Student: The target is a glycerophosphodiester phosphodiesterase from Halobacteriales: MDLIAHRGFAGLSPENLPASFETAAETADAIEFDVRPCGTGDPVVFHDAVLDRLTDATGRVDATSPEELRSLSVLGTGTGVPTLDDALDAIPRSVAVEAELKHPDGVLAPETATAPDGGFVDTVVETLAATPHRVTVASFDPDLIAAVADRSRLPTALLTADGSGVDRAAELGCRRLHAPHEWLLAPDSGLIDRARDVGLDVYAWTVRRSETATALADRGVDGCIADWPDVVT

The starting nanobody, numbered sequentially, is: QVQLVESGGGLVQAGGSLRLSCTASGRISSSNSMAWFRQAPGKEREFLATVAGAYGGTYYMDSVKGRFTISRDKGKNTVYLQMDSLKPEDTAVYYCTAVVRDLDKELYWGQGTQVTVSS

This is the structural model for those sequences.
Amino acid sequence: MDLIAHRGFAGLSPENLPASFETAAETADAIEFDVRPCGTGDPVVFHDAVLDRLTDATGRVDATSPEELRSLSVLGTGTGVPTLDDALDAIPRSVAVEAELKHPDGVLAPETATAPDGGFVDTVVETLAATPHRVTVASFDPDLIAAVADRSRLPTALLTADGSGVDRAAELGCRRLHAPHEWLLAPDSGLIDRARDVGLDVYAWTVRRSETATALADRGVDGCIADWPDVVT
Amino acid sequence: QVQLVESGGGLVQAGGSLRLSCTASGRISSSNSMAWFRQAPGKEREFLATVAGAYGGTYYMDSVKGRFTISRDKGKNTVYLQMDSLKPEDTAVYYCTAVVRDLDKELYWGQGTQVTVSS
Repeated sequence: MDLIAHRGFAGLSPENLPASFETAAETADAIEFDVRPCGTGDPVVFHDAVLDRLTDATGRVDATSPEELRSLSVLGTGTGVPTLDDALDAIPRSVAVEAELKHPDGVLAPETATAPDGGFVDTVVETLAATPHRVTVASFDPDLIAAVADRSRLPTALLTADGSGVDRAAELGCRRLHAPHEWLLAPDSGLIDRARDVGLDVYAWTVRRSETATALADRGVDGCIADWPDVVT
Repeated sequence: QVQLVESGGGLVQAGGSLRLSCTASGRISSSNSMAWFRQAPGKEREFLATVAGAYGGTYYMDSVKGRFTISRDKGKNTVYLQMDSLKPEDTAVYYCTAVVRDLDKELYWGQGTQVTVSS
């Protein structure tokens, strides 16, 4: 079962930072990080739509210049917000990359979501297609998945929020379905078998216990997204 | 912040019906998927049904299909579980859950509501 380091093992070290990726690469099969546009539309590695929780600043990421983002201190580390290139440079070529694409405002409802910016997606795809790493692009947003699929041959994964995600991921041409471990482990869920019937690999999130990882492996789940390295032995 | 509040539990005789409600607040919207789980005494939590937000549709476990119906009132940000033909083995604490996109990869849980089905 593959081990994917969620934001570079967010339970162990500061999330979404190059130093955390370097450490995670010692044990992980892949490193997962979050990608969103900054004020210029260029891709940066940052989970939230606003700066307030993770930095010494306030305001929207999509209204902040790359120069200002570089000058911030993420989680008190003195390290600024990384670019997509900074994240890739920190990860050894032997370790796979899982890039989760986010909307600029982080809003989940379609009625409030900003439409995918073609320039942002073009830049992300161009950067990820040029790197020597094995790359998968993931999102909760099927429109972002479709935009990546229209522009590239990069493998994609749908992060499902419900039981209909199997059919939606297949329709989108995804290689993987990423689902909550609670749904995958539920008695008689059938999600794993349904995903396999349509040719999808199944990855679980967010795994924090080795007992959970063992149960998932026994069900034939292909990988797990985890906050800690020692969930898989 | 994310809050889920279940209601509508209680005591009912076998063969009876109950309707559970779950009202969501905070960062949960009609585009988020919501689900029902239950936990009987001495058992693990069991997934029952989900209603999709972004992709549409409903999904049921075979154990409750045809007896339980999940539905959503988008205007009230509320999900319902209609439970018909109740059996003593349906006695459990019923939990509402949600997935919030672009937050941590987590299921968010309500406090639960007790359903007791007497023989």

Tutor: The structures are predicted, and every outcome is inferred from them rather than measured.

Student: What does Ser31→Asn/Tyr59→Glu do to the nanobody?

Tutor: Ser31 in CDR1 rests against target Pro110, and Tyr59 in CDR2 against target Arg194. The mutant ranks worse, so the starting design remains the baseline. No reliable pose emerges, leaving the cause open.

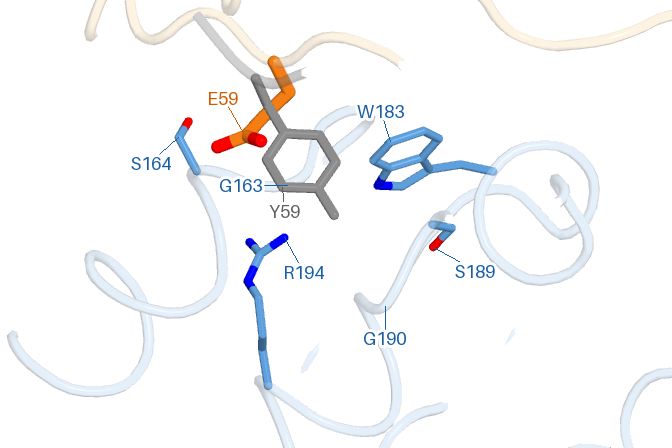
Tyr59→Glu, with the old side chain gray, the new one orange and target residues, including Trp183 and Arg194, blue. Only one of the repeated predictions is pictured each time, with dashes for its possible hydrogen bonds; only those that persist from model to model count as bonds in the text.

Student: And Ser31→Gln/Tyr55→Asp?

Tutor: Ser31 touches target Pro110, while Tyr55 in CDR2 lies against target Pro142 and Arg168. This pair is favored by the calculation and becomes the baseline. Asp55 forms a salt bridge with Arg168, Gln31 finds no lasting partner, and binder Leu103 gains a backbone hydrogen bond to target His47. Charge pairing is a plausible reason, though neither mutation is tested alone.

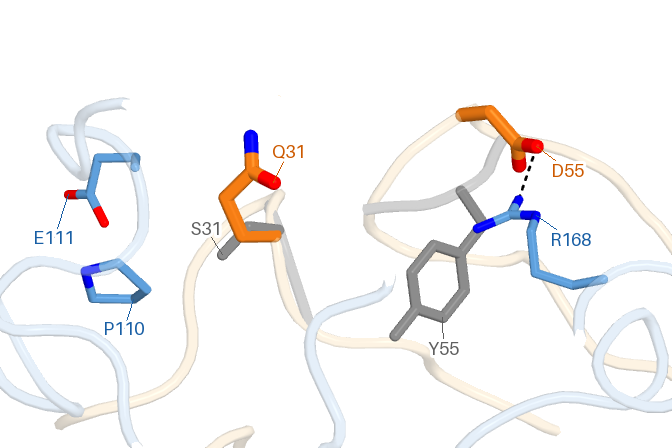
Tyr55→Asp and Ser31→Gln with target Pro110, Glu111 and Arg168, the old binder overlaid on the new pose.

Student: What about Ser29→Thr/Ser33→Arg in CDR1?

Tutor: Ser29 has no regular partner, but Ser33 touches target Ala161 and hydrogen-bonds to target Asp162. The result is a large predicted loss, without a dependable pose. Arginine may be too bulky here, although Thr29 could contribute.

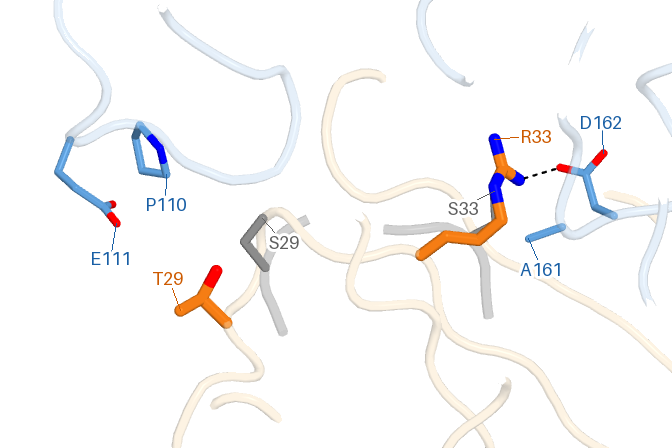
Ser33→Arg and Ser29→Thr with target Pro110, Glu111, Ala161 and Asp162.

Student: How does Leu107→Ala fare?

Tutor: This CDR3 leucine leans on target Glu182. Alanine ranks far worse. The binder's placement becomes uncertain, so we can only infer that leucine's bulk supports the contact or the loop's shape.

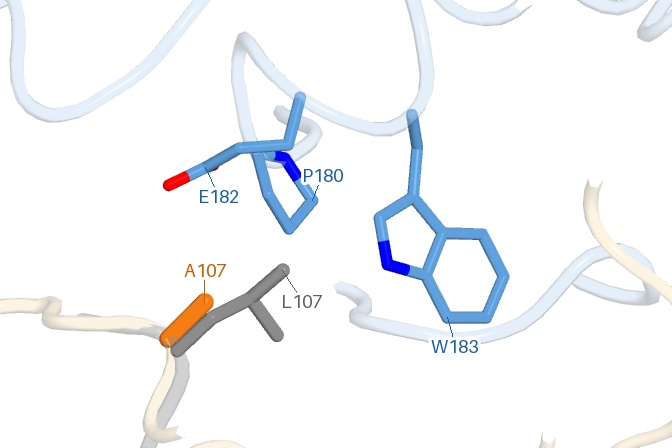
Leu107→Ala beside target Pro180, Glu182 and Trp183.

Student: And Asp104→Glu?

Tutor: Asp104 in CDR3 makes a salt bridge with target Arg7. The mutation is predicted to be harmless, ranking about the same, and the baseline keeps aspartate. The longer glutamate retains Arg7 and reaches target Arg53, but also nears the negative target Glu15. Elsewhere, binder Arg27 gains target Val107 while binder Lys105 loses target Leu159. These effects may cancel.

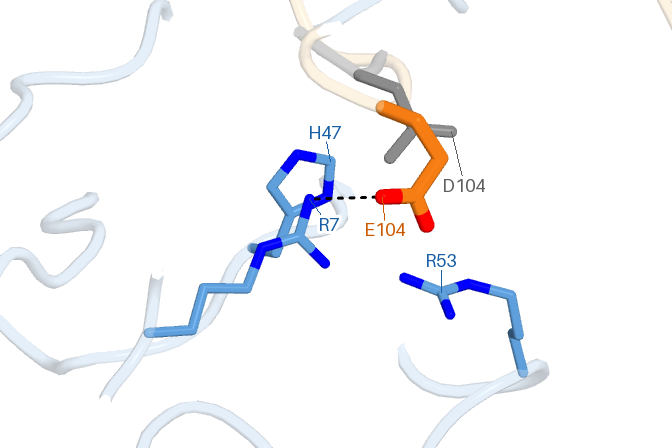
Asp104→Glu with target Arg7, His47 and Arg53.

Student: What happens with Ala52→Ser/Asp102→Glu?

Tutor: Ala52 in CDR2 touches target Asp162. Asp102 in CDR3 contacts target Gly106 and Val107, close to the like charge of target Glu100. This mutant ranks far better, and both mutations enter the baseline. Ser52's hydroxyl hydrogen-bonds to Asp162, while Glu102 keeps Val107 and is no longer close to Glu100. The added bond, reduced repulsion or both could explain the gain.

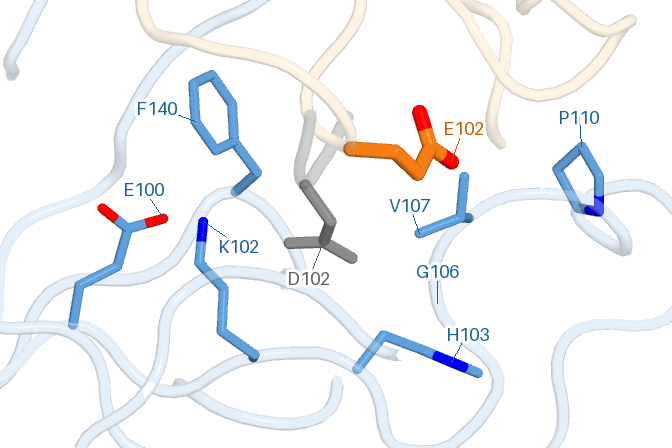
Asp102→Glu among target Glu100, Lys102, Gly106 and Val107.

Student: What about Lys105→Ala?

Tutor: Lys105 in CDR3 forms salt bridges with target Glu32 and Glu100, lies against target Phe140, Leu159 and Trp205, and has a backbone hydrogen bond to target Thr206. Alanine is strongly disfavored by the calculation and yields no trustworthy pose. Lysine probably suits this pocket because its long hydrocarbon stem passes hydrophobic walls to place a positive charge between two acids.

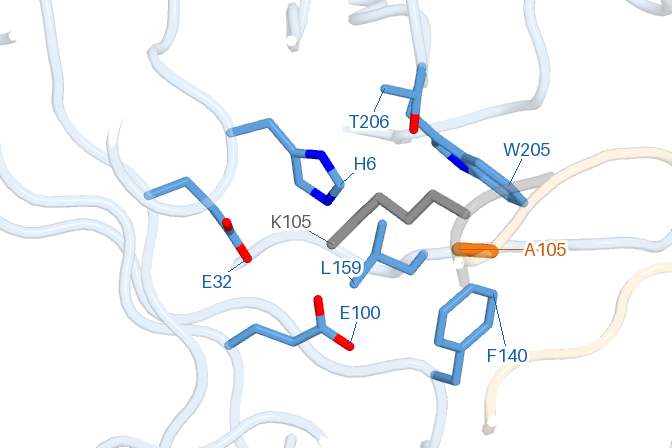
Lys105→Ala with target Glu32, Glu100, Phe140, Leu159 and Trp205.

Student: And Ser52→His/Tyr59→Asp?

Tutor: Ser52 hydrogen-bonds to target Asp162, and Tyr59 now touches target Gly163 and Arg194, hydrogen-bonding to the latter. Changing both is predicted to be very harmful. Histidine may crowd the serine's site, and aspartate lacks tyrosine's reach, but there is no reliable structure to confirm either idea.

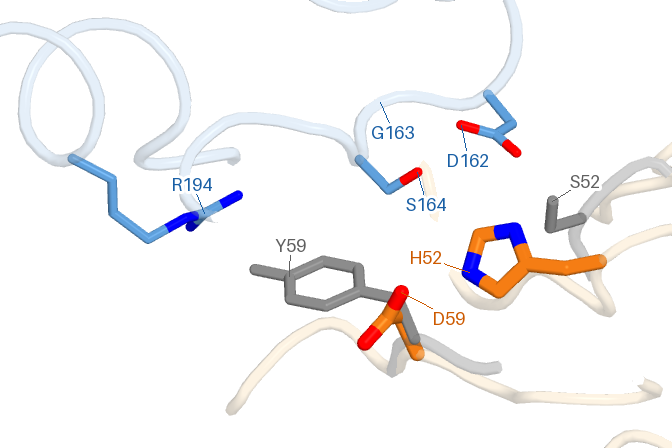
Tyr59→Asp and Ser52→His near target Asp162, Gly163 and Arg194.

Student: What does Ala54→Tyr do?

Tutor: Ala54 in CDR2 makes no consistent contact with the target. Tyrosine brings a large predicted gain and joins the baseline. It settles against target Leu108, Pro142 and Arg168 and hydrogen-bonds to target Asp143, while binder Lys105 picks up target His6. The ring appears to cover unused surface, with its hydroxyl suited to the neighboring acid.

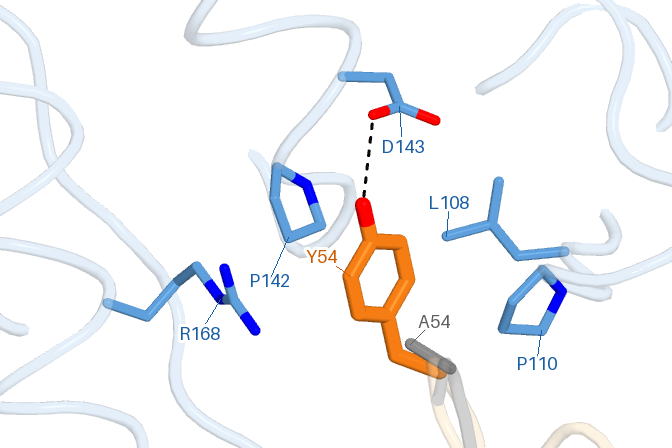
Ala54→Tyr with target Leu108, Pro142, Asp143 and Arg168.

Student: How about Ser33→Leu/Asp104→Glu?

Tutor: Ser33 touches target Ala161 and hydrogen-bonds to its backbone, and Asp104 pairs with target Arg7. The mutant ranks far worse. Glu104 keeps the salt bridge, whereas Leu33 contacts target Ala161 and Asp162 without the hydrogen bond. Since Glu104 alone is neutral on an earlier baseline, replacing the small polar serine is the likelier cause.

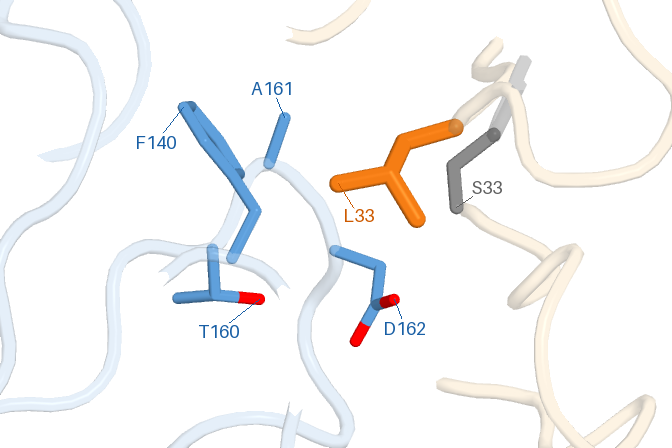
Ser33→Leu beside target Phe140, Ala161 and Asp162.

Student: And Asp55→Ala/Tyr59→His?

Tutor: Asp55 pairs with target Arg168, and Tyr59 reaches target Gly163 and Arg194. The calculation strongly disfavors this combination. Ala55 has no stable contact and His59 keeps only Gly163. Binder Tyr54 also loses target Pro142 and binder Lys105 loses target His6, although binder Leu103 gains a backbone bond to target His47. Giving up two arginine interactions probably hurts, in unknown proportions.

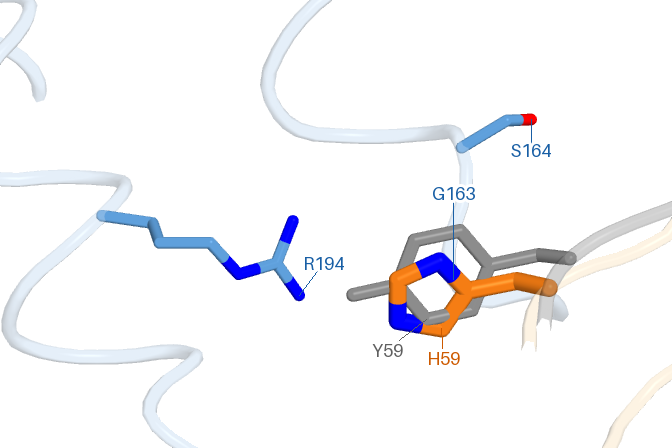
Tyr59→His with target Gly163, Ser164 and Arg194.

Student: What comes of Gly53→Leu/Tyr59→Glu?

Tutor: Gly53 in CDR2 grazes target Pro110, while Tyr59 contacts target Gly163 and Arg194. Here the predicted loss is large. Leu53 finds no steady partner, and Glu59 touches only Gly163, forming no salt bridge with Arg194 despite its opposite charge. Tyr54 and Lys105 lose the same contacts as in the previous mutant, while binder Arg101 and Leu103 gain target Asp141 and His47, respectively. Tyrosine's shape may matter more than charge, or the loop may need glycine's flexibility.

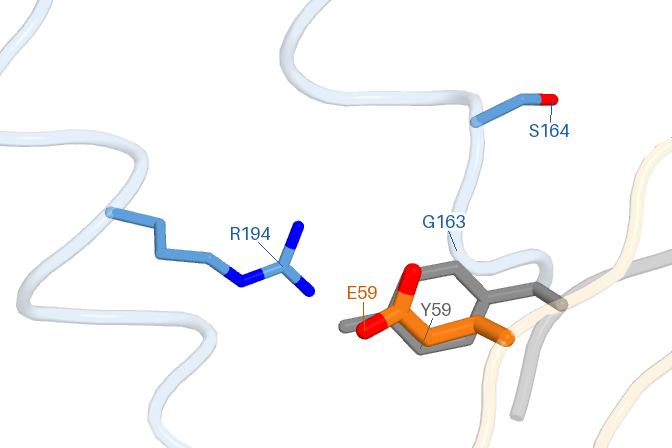
Tyr59→Glu with target Gly163, Ser164 and Arg194.

Student: And Ser52→Gly/Gly53→Phe?

Tutor: Ser52 hydrogen-bonds to target Asp162, and Gly53 just brushes target Pro110. This pair ranks far worse. Phe53 reaches target Phe140, and binder Glu102 and Leu103 gain target Lys102 and His47, respectively. However, Gly52 scarcely meets Asp162, and binder Tyr54 loses target Pro142 and its bond to target Asp143. The new contacts seemingly cannot make up for disturbing CDR2's hydrogen bonds.

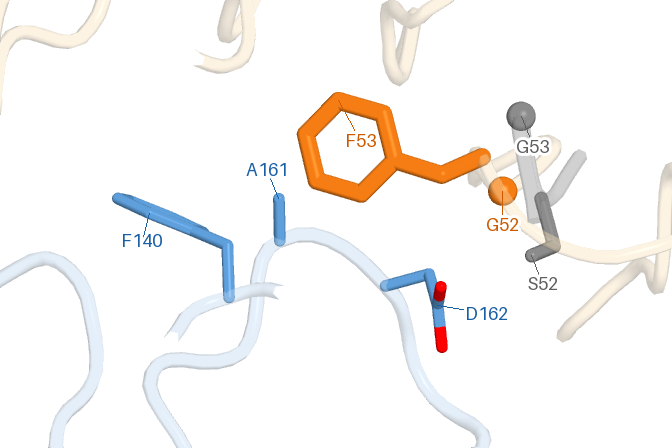
Ser52→Gly and Gly53→Phe near target Phe140, Ala161 and Asp162.

Student: What about Tyr54→Phe/Lys105→Ile?

Tutor: Tyr54 lies on target Leu108, Pro142 and Arg168 and bonds to target Asp143; Lys105 occupies the pocket containing target Glu32 and Glu100. The mutations are predicted to be very harmful, and no convincing pose results. Both a hydroxyl and a positive charge disappear. The Lys105→Ala result suggests losing lysine could suffice, leaving the hydroxyl's value unresolved.

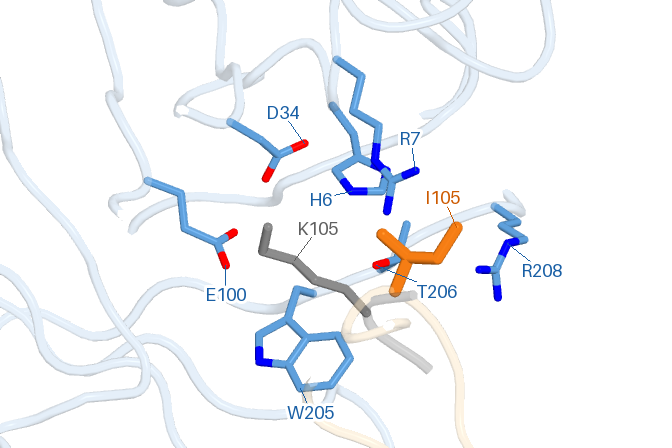
Lys105→Ile among target His6, Glu100, Trp205 and Thr206.

Student: How does Glu102→Ile/Leu107→Ile fare?

Tutor: Glu102 now only skims target His47, Asp48, Gly106 and Val107, and Leu107 rests on target Glu182. The mutant is heavily disfavored and cannot be placed with confidence, so contacts offer no explanation. Together with Leu107→Ala, it hints that leucine's shape matters, but removing the charge at binder position 102 could also be responsible.

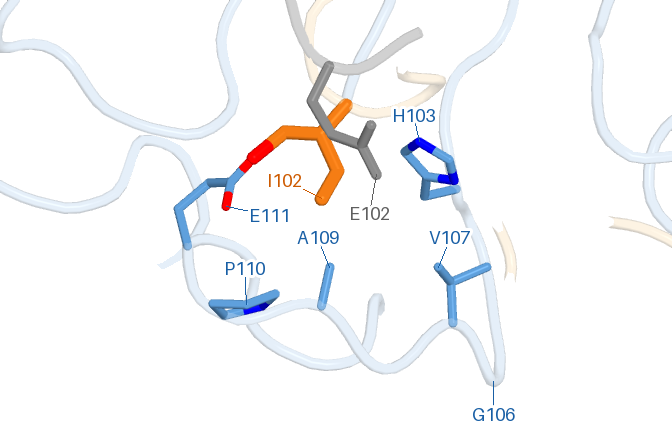
Glu102→Ile near target His103, Gly106 and Val107.

Student: And Tyr54→Arg?

Tutor: Tyr54 covers target Leu108, Pro142 and Arg168 and hydrogen-bonds to target Asp143. Arginine ranks worse, so tyrosine stays. Arg54 keeps Pro142 and forms salt bridges with target Asp141 and Asp143, but loses Leu108 and brings a positive charge near Arg168. Repulsion and lost ring packing probably outweigh the new bridges.

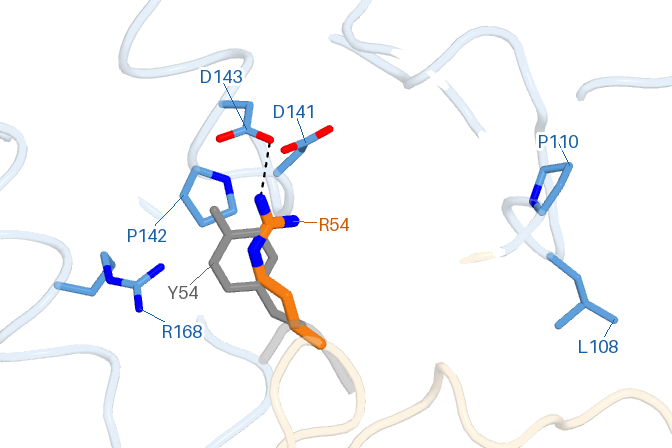
Tyr54→Arg with target Leu108, Asp141, Pro142, Asp143 and Arg168.

Student: Which design is best overall?

Tutor: The one carrying Ser31→Gln/Ala52→Ser/Ala54→Tyr/Tyr55→Asp/Asp102→Glu. It ranks far better than the start, with a confidently predicted interface: QVQLVESGGGLVQAGGSLRLSCTASGRISSQNSMAWFRQAPGKEREFLATVSGYDGGTYYMDSVKGRFTISRDKGKNTVYLQMDSLKPEDTAVYYCTAVVRELDKELYWGQGTQVTVSS

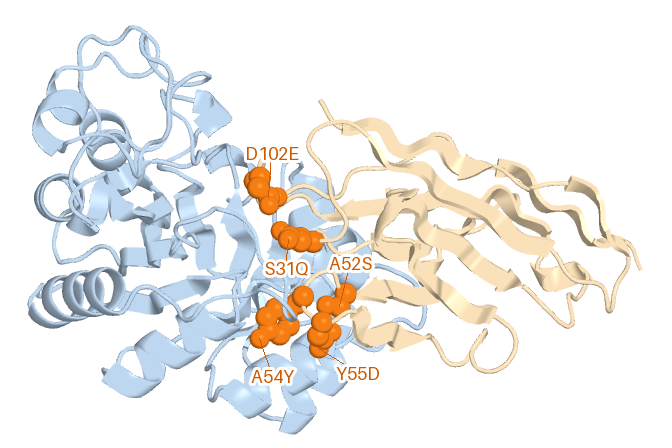
The final complex, with the target pale blue, the binder pale orange and side chains that differ from the start as orange spheres.

Student: So what does this target want from a binder?

Tutor: In CDR3, the predictions favor Lys105 reaching target Glu32 and Glu100, and Leu107 against target Glu182. Acids at binder positions 104 and 106 pair with target Arg7 and Arg208, with either acid apparently acceptable at 104. Framework Phe37 and Phe47 contact target Trp183, though they are untested.

In CDR2, the clearest gain comes from the aromatic Tyr54. Paired mutations give less direct support for small hydroxyl side chains at binder positions 33 and 52, facing target Ala161 and Asp162, for Asp55 opposite target Arg168, for Tyr59 against target Arg194, and for Glu102 in CDR3.

The predictions argue against trimming Lys105 or Leu107 and against arginine at position 54. More tentatively, they discourage bulk at binder positions 33, 52 and 53, and replacing Tyr59. They favor adding contacts while preserving the hydrogen bonds and packing already in place.